# Designing a minibinder for a 4Fe-4S Mo/W bis-MGD-type domain-containing protein

Target sequence: MTVYKFTCIICPLSCDIEVKVENGEIKEIKGYTCPRGKEWAIEEIKNPKRVVMSVIKVKNGNMPTVSVKTTKPIPKTKIPELMKLLAEIEVEAPIKVGQIILENPLGLDTKIVATREVERA

Starting binder: SEDDSEAVKVLNKFFAALYLDEYTDEDANEFVKIAKKYGIDLEDFVKEFASIDPRFIEIFKKVMKENGIDIDVEELLRN

Predicted complex (target, then binder):
Amino acid sequence: MTVYKFTCIICPLSCDIEVKVENGEIKEIKGYTCPRGKEWAIEEIKNPKRVVMSVIKVKNGNMPTVSVKTTKPIPKTKIPELMKLLAEIEVEAPIKVGQIILENPLGLDTKIVATREVERA
Amino acid sequence: SEDDSEAVKVLNKFFAALYLDEYTDEDANEFVKIAKKYGIDLEDFVKEFASIDPRFIEIFKKVMKENGIDIDVEELLRN
Repeated sequence: MTVYKFTCIICPLSCDIEVKVENGEIKEIKGYTCPRGKEWAIEEIKNPKRVVMSVIKVKNGNMPTVSVKTTKPIPKTKIPELMKLLAEIEVEAPIKVGQIILENPLGLDTKIVATREVERA
Repeated sequence: SEDDSEAVKVLNKFFAALYLDEYTDEDANEFVKIAKKYGIDLEDFVKEFASIDPRFIEIFKKVMKENGIDIDVEELLRN
């Protein structure tokens, strides 16, 4: 039995939701005030997603790397693969904030964008 | 260079472990060591990370303190 505790982000009440899970099945959900908070907690258990920050190697830049992030949350289970993919990529300076580095990496519904500027060296 | 590629691999491996809540103190120490060797501005990096996910603030406070890095993370995030 695993117990997950969340602070609901759906509405201003910020309910403290508790979800009990056994054998991959949700056994009990309590603490929610509305159906959307309950649904949100269920989705967090079933398919947790995160906006992910990483770094990419920069060629000919005044710095050797650039920080990047996903524009949309991606499945938590895909993060290790994404990090390995990004570690193999090199991007040419200059780089502007918001510059799209990759679209749909690993077939995911997101983009990889730069979060800082890197000038040409 | 090959050193740059290895450094990025170590950094991204730590980030994956961080997001999965599977990192160890050894992983965090290696991250700091590589970041310093590679010349990465740790203050700027922490600001970017915390802006994306504020739960990392407490994690970075612990990591910096344990590695003897005198950065006030909360002061850093104010300005």

All structures and outcomes here are computed, not measured, and real binding may differ.

1. In the binder's first helix, S5 hydrogen-bonds to target K57, and L20 rests against target K76 and P80. How does S5A+L20Q compare with the starting binder, the initial parent sequence?

Prediction: The calculation has no preference, so the parent stays. A5 still touches K57 without the hydrogen bond, while Q20 leaves P80 and bonds to the K76 backbone. These losses and gains may offset each other.

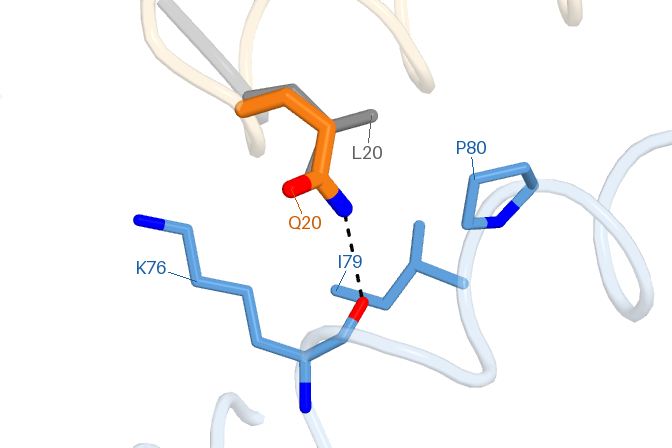
L20Q near target K76, I79 and P80, with the old side chain gray, the new one orange and target residues blue. Throughout, dashed lines are the polar contacts of just the one model drawn; the discussion ignores those that don't recur across predictions.

2. Also in the first helix, V8 lies against target K57 and A87, and A16 against target M83. What does V8Q+A16W do?

Prediction: It is strongly disfavored, and the model cannot place the binder reliably. Both side chains grow, so crowding is plausible, but neither change can be singled out.

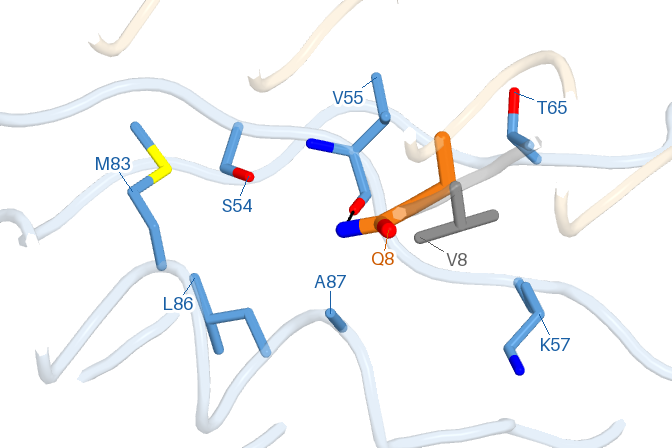
V8Q near target V55, K57 and A87.

3. Binder N12 hydrogen-bonds to target S54 and the V55 backbone and touches M83, while binder L20 meets target K76 and P80. How does N12T+L20M fare?

Prediction: The calculation favors the pair, which becomes the parent sequence. T12 gives up those hydrogen bonds and sits against M83 and A87. M20 keeps leucine's partners, and binder D21 gains a salt bridge to K76. Threonine's methyl group may suit this nonpolar patch, though either change could account for the gain.

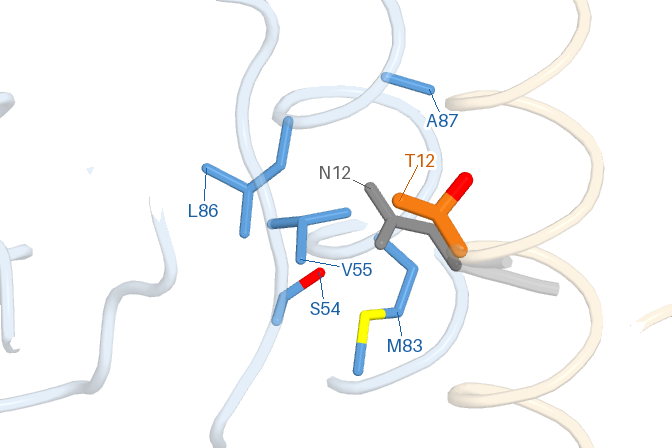
N12T near target S54, V55, M83 and A87.

4. Binder K9 forms a salt bridge with target E88, and binder F15 covers target S54, V55 and M83. What follows from K9E+F15R?

Prediction: The result is strongly disfavored, with no dependable binding arrangement. Glutamate could repel E88, and arginine would bring charge to a largely nonpolar surface.

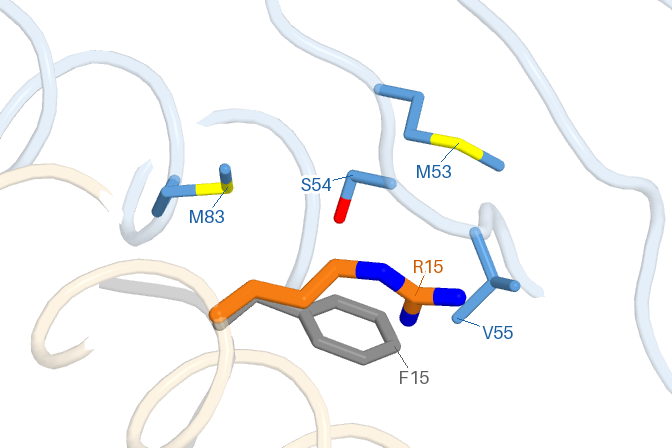
F15R near target S54, V55 and M83.

5. Binder Y19 touches target R50, V52, I79 and M83 and hydrogen-bonds to the V51 and M53 backbones, while binder K9 pairs with target E88. How does K9R+Y19I compare?

Prediction: It is disfavored by a wide margin. I19 loses M83 and the hydrogen bonds, R9 finds no lasting partner, and binder F15 slips off target V55. Isoleucine probably lacks the reach needed here, although the lost salt bridge may also matter.

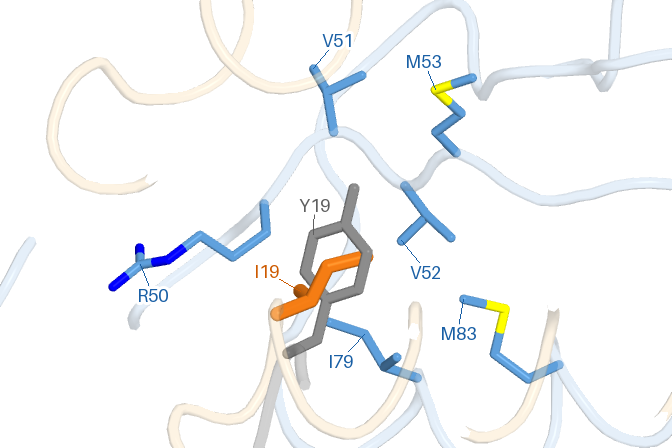
Y19I near target V51, M53, I79 and M83.

6. Binder D4, early in the first helix, only grazes target K57 and P64, and loop residue D41 has no regular partner. What is expected of D4F+D41S?

Prediction: This pair is favored and carried forward. F4 settles against P64, while S41 makes no stable contact. An aromatic ring against proline is a plausible source of the gain, but removing negative charge could also contribute.

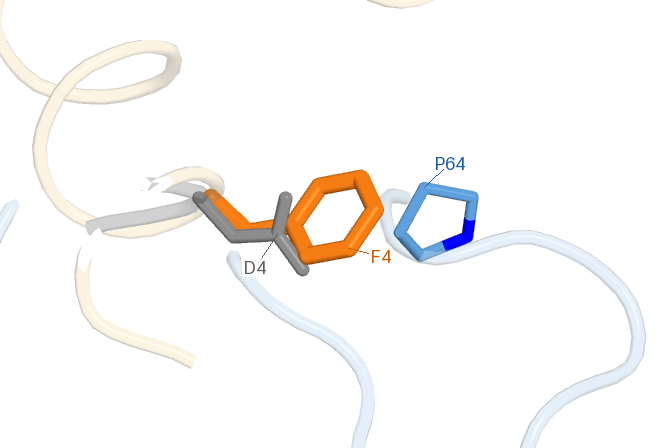
D4F near target P64, with the old binder overlaid on the new pose.

7. Binder F4 now meets target P64, and Y19 retains its nonpolar contacts and bonds to the target V51 and M53 backbones. What happens with F4K+Y19I?

Prediction: The calculation strongly disfavors it. K4 touches K57 and P64, bonds to the target V58 backbone and forms a salt bridge with target E90. I19, however, keeps only R50 and V52, and binder F15 loses V55 and M83. Since Y19I also appears in round 5, it is the likelier cause.

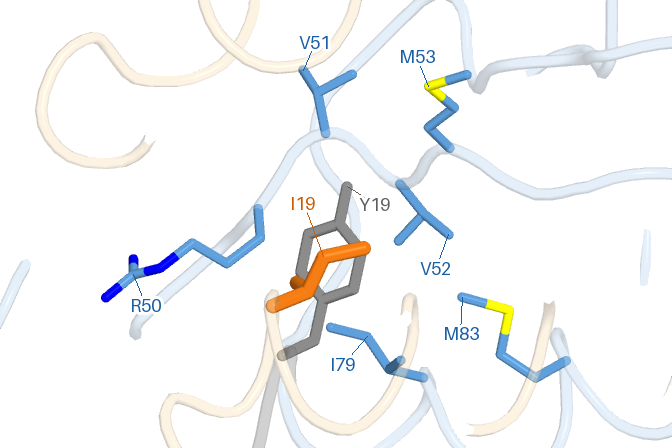
Y19I near target R50, V52, I79 and M83.

8. With binder F4 against target P64 and T12 against target M83 and A87, how does F4E+T12V fare?

Prediction: It is about level with the parent, which is retained. E4 and V12 keep the same partners, although binder V8 loses A87. This suggests that neither the ring at 4 nor the hydroxyl at 12 is essential.

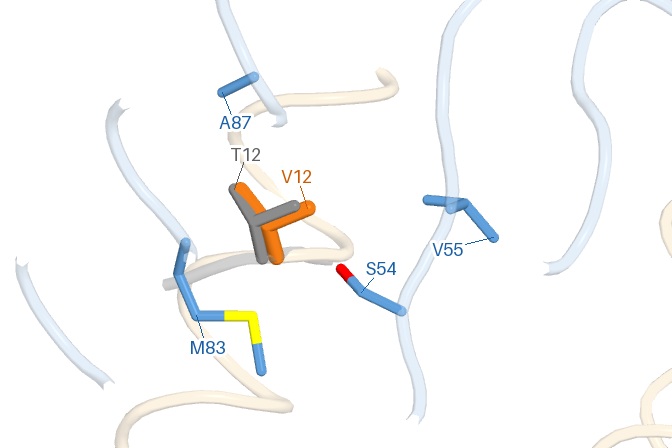
T12V near target M83 and A87.

9. Binder V8 touches target K57 and A87, and loop residue D21 forms a salt bridge with target K76. What does V8F+D21R bring?

Prediction: The pair is disfavored. F8 reaches additional target residues, V55, I56 and T65, but R21 has no steady partner. Binder S5 loses its bond to K57, and Y19 its bond to V51. The larger ring may displace the helix, and arginine cannot replace an acid opposite lysine.

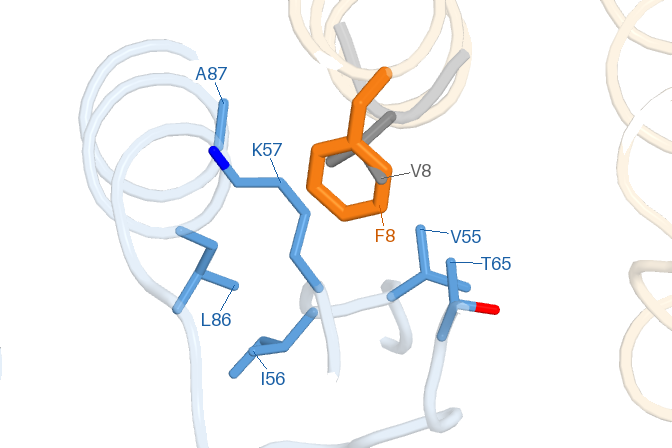
V8F near target V55, I56, K57, T65 and A87.

10. Binder L11 touches target V55, and Y19 bonds to the target V51 and M53 backbones. How does L11Y+Y19F compare?

Prediction: The calculation disfavors it, though less than the Y19I pairs. Y11 still meets V55. F19 lies against V52, M53, I79 and M83 but forms no hydrogen bonds. The ring seems to preserve part of tyrosine's role, with the missing hydroxyl a likely cost.

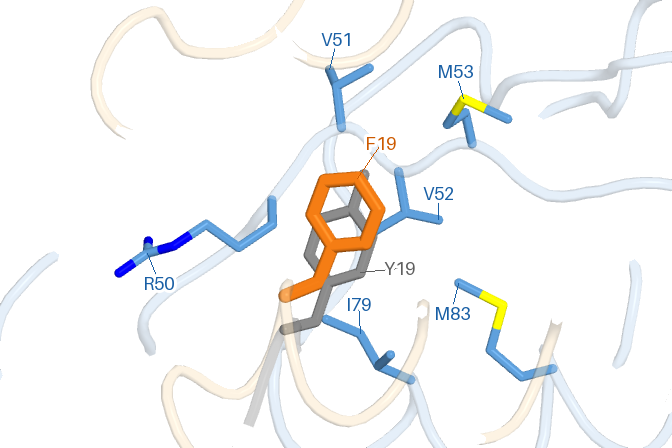
Y19F near target V51, V52, M53, I79 and M83.

11. Binder D3 and N29, in the first and second helices, have no lasting target contacts. What is the effect of D3E+N29A?

Prediction: Little changes, and the parent stands. Neither new residue engages the target, which probably explains the tie despite small contact shifts elsewhere.

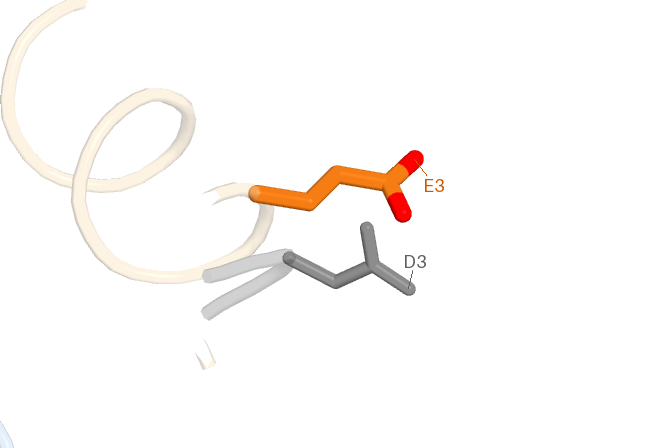
D3E, with no target residue close enough to draw.

12. Binder S5 bonds to target K57, and F15 lies across target S54, V55 and M83. Where does S5Q+F15N lead?

Prediction: It is heavily disfavored, and the binder adopts a different pose. Q5 just brushes A87, while N15 meets V52, M53 and I79 and bonds to the M53 backbone. Together with round 4, this suggests that F15's nonpolar bulk helps hold the binder in position.

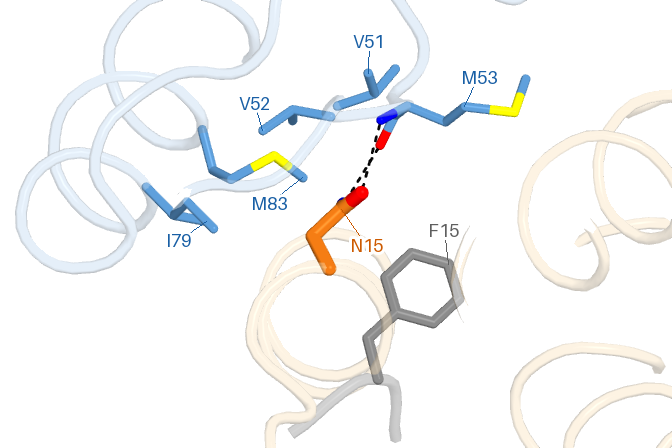
F15N near target V52, M53 and I79, with the old binder overlaid on the new pose.

13. Binder V8 contacts target K57 and A87, and loop residue D53 skims target R50. How does V8T+D53Q fare?

Prediction: The calculation disfavors it strongly. T8 touches V55 and K57 and bonds to the A87 backbone. Q53 bonds to the target V51 backbone, while binder Y19 loses its bond there and F15 loses V55. Q53 may compete with tyrosine, or position 8 may tolerate polarity poorly.

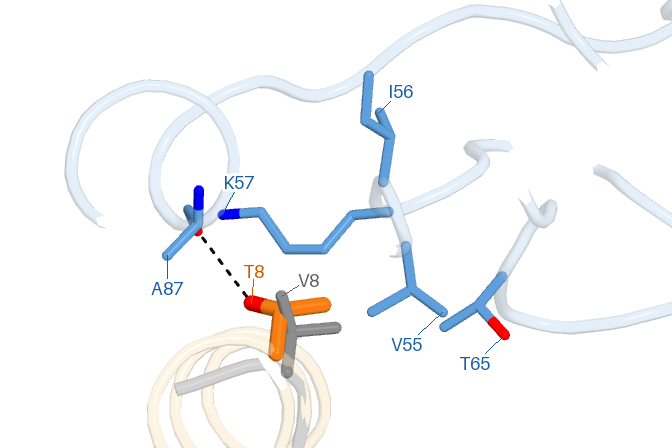
V8T near target V55, K57 and A87.

14. Binder K9 pairs with target E88, and F45, in the third helix, touches target M53 and V55. What does K9W+F45P do?

Prediction: It is neither favored nor disfavored, so the parent remains. W9 trades the salt bridge for contact with target K84 and A87, and P45 retains M53. The bridge appears replaceable, but the contacts do not explain why a helical proline is tolerated.

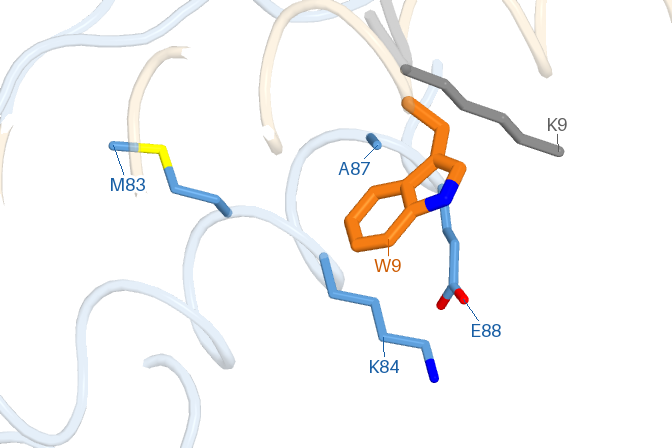
K9W near target K84, A87 and E88.

15. Binder Y19 spans target R50, V52, I79 and M83. Binder R55, in the fourth helix, pairs with target E44 but lies near the positive R50. What about Y19R+R55Y?

Prediction: This combination is strongly disfavored. R19 keeps the V51 backbone bond but loses I79, M83 and the M53 bond, and puts its own charge beside R50. Y55 has no stable partner. Losing tyrosine again seems costly, possibly along with the E44 bridge.

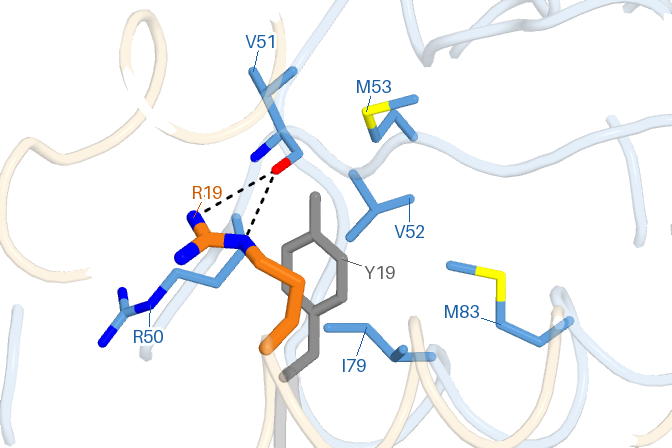
Y19R near target R50, V51 and V52.

16. Binder L11 touches target V55, and M20 touches target K76 and P80. How does L11I+M20L compare?

Prediction: The calculation disfavors it. Both positions keep their partners, but binder F15 loses V55 and D21 loses its bridge to K76. That bridge appeared with M20 in round 3, so methionine may help support it.

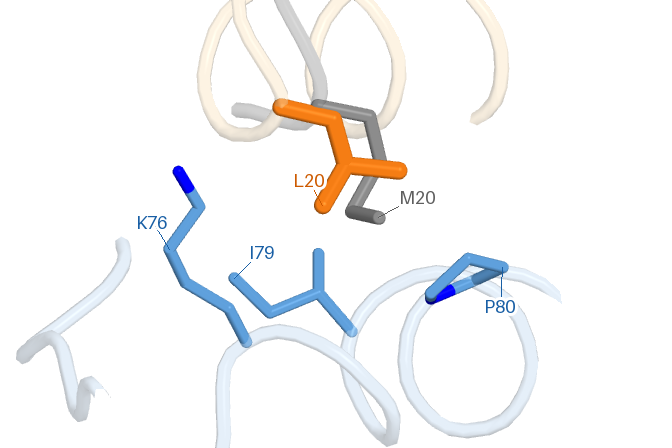
M20L near target K76, I79 and P80.

17. Binder E6, in the first helix, and I40, in a loop, make no consistent target contact. What comes of E6K+I40L?

Prediction: The pair is favored and becomes the parent sequence. L40 reaches target P64, and binder F4 adds target T65, although L11 eases away from V55. K6 has no regular partner. Better coverage around P64 may explain the gain, but the charge reversal is not tested separately.

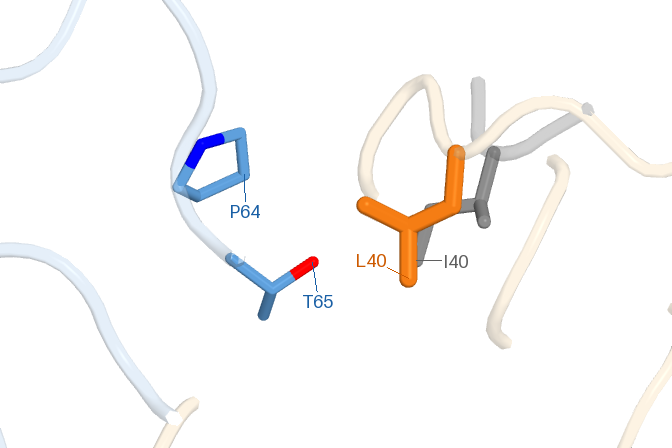
I40L near target P64 and T65.

18. Binder S5 hydrogen-bonds to target K57, and L11 now only skims target V55. How does S5D+L11I fare?

Prediction: The calculation rates it about equal, and the parent is kept. D5 forms a salt bridge with K57 to no clear benefit, and I11 stays marginal. Tolerance of L11I here points toward M20L as the cost in round 16, although the parents differ.

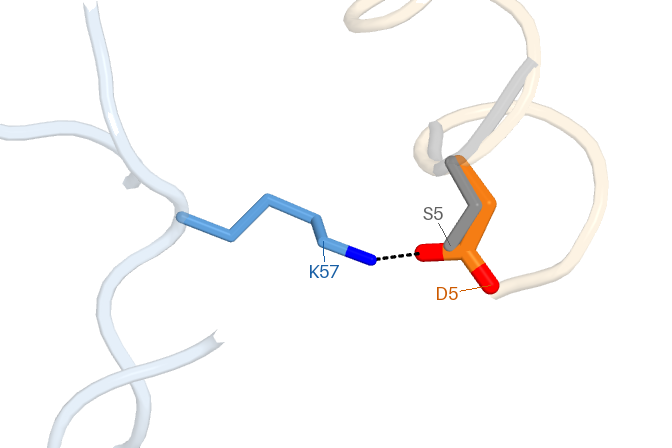
S5D near target K57.

The best design comes from round 17 and carries D4F+E6K+N12T+L20M+I40L+D41S. The calculation strongly favors it over the start and models its interface with confidence.

Final binder: SEDFSKAVKVLTKFFAALYMDEYTDEDANEFVKIAKKYGLSLEDFVKEFASIDPRFIEIFKKVMKENGIDIDVEELLRN

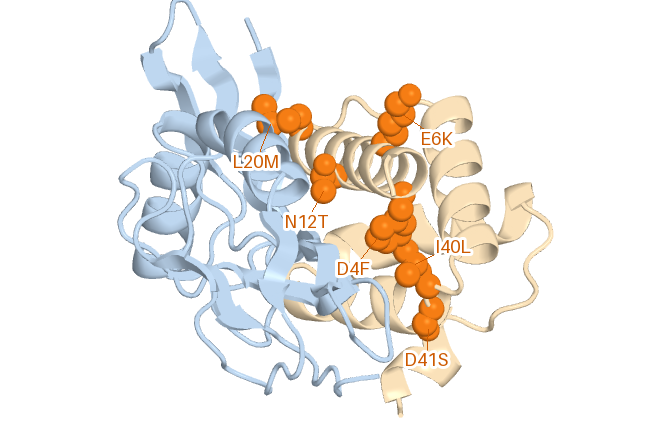
The final complex, with the target pale blue, the binder pale orange and side chains that differ from the start as orange spheres.

The predictions favor a first helix that covers the target's nonpolar surface around V55, I79, M83 and A87. Its apparent anchors are Y19, combining a ring with backbone hydrogen bonds to target V51 and M53, and the bulky, nonpolar F15. Compact side chains suit binder positions 8 (valine) and 12 (threonine or valine), and methionine seems preferable at 20.

Around this core, the favored design sets F4 and L40 against target P64, places F45, F49 and I52 on target M53, and offers acidic D44 and E48 to target R116, though most of these third-helix contacts are untested. Binder positions 5 and 9 appear adaptable. With the caveat that every change comes paired with another, the predictions argue against replacing Y19, making position 15 polar, enlarging position 8 or making it polar, and accepting new contacts that disturb the anchors.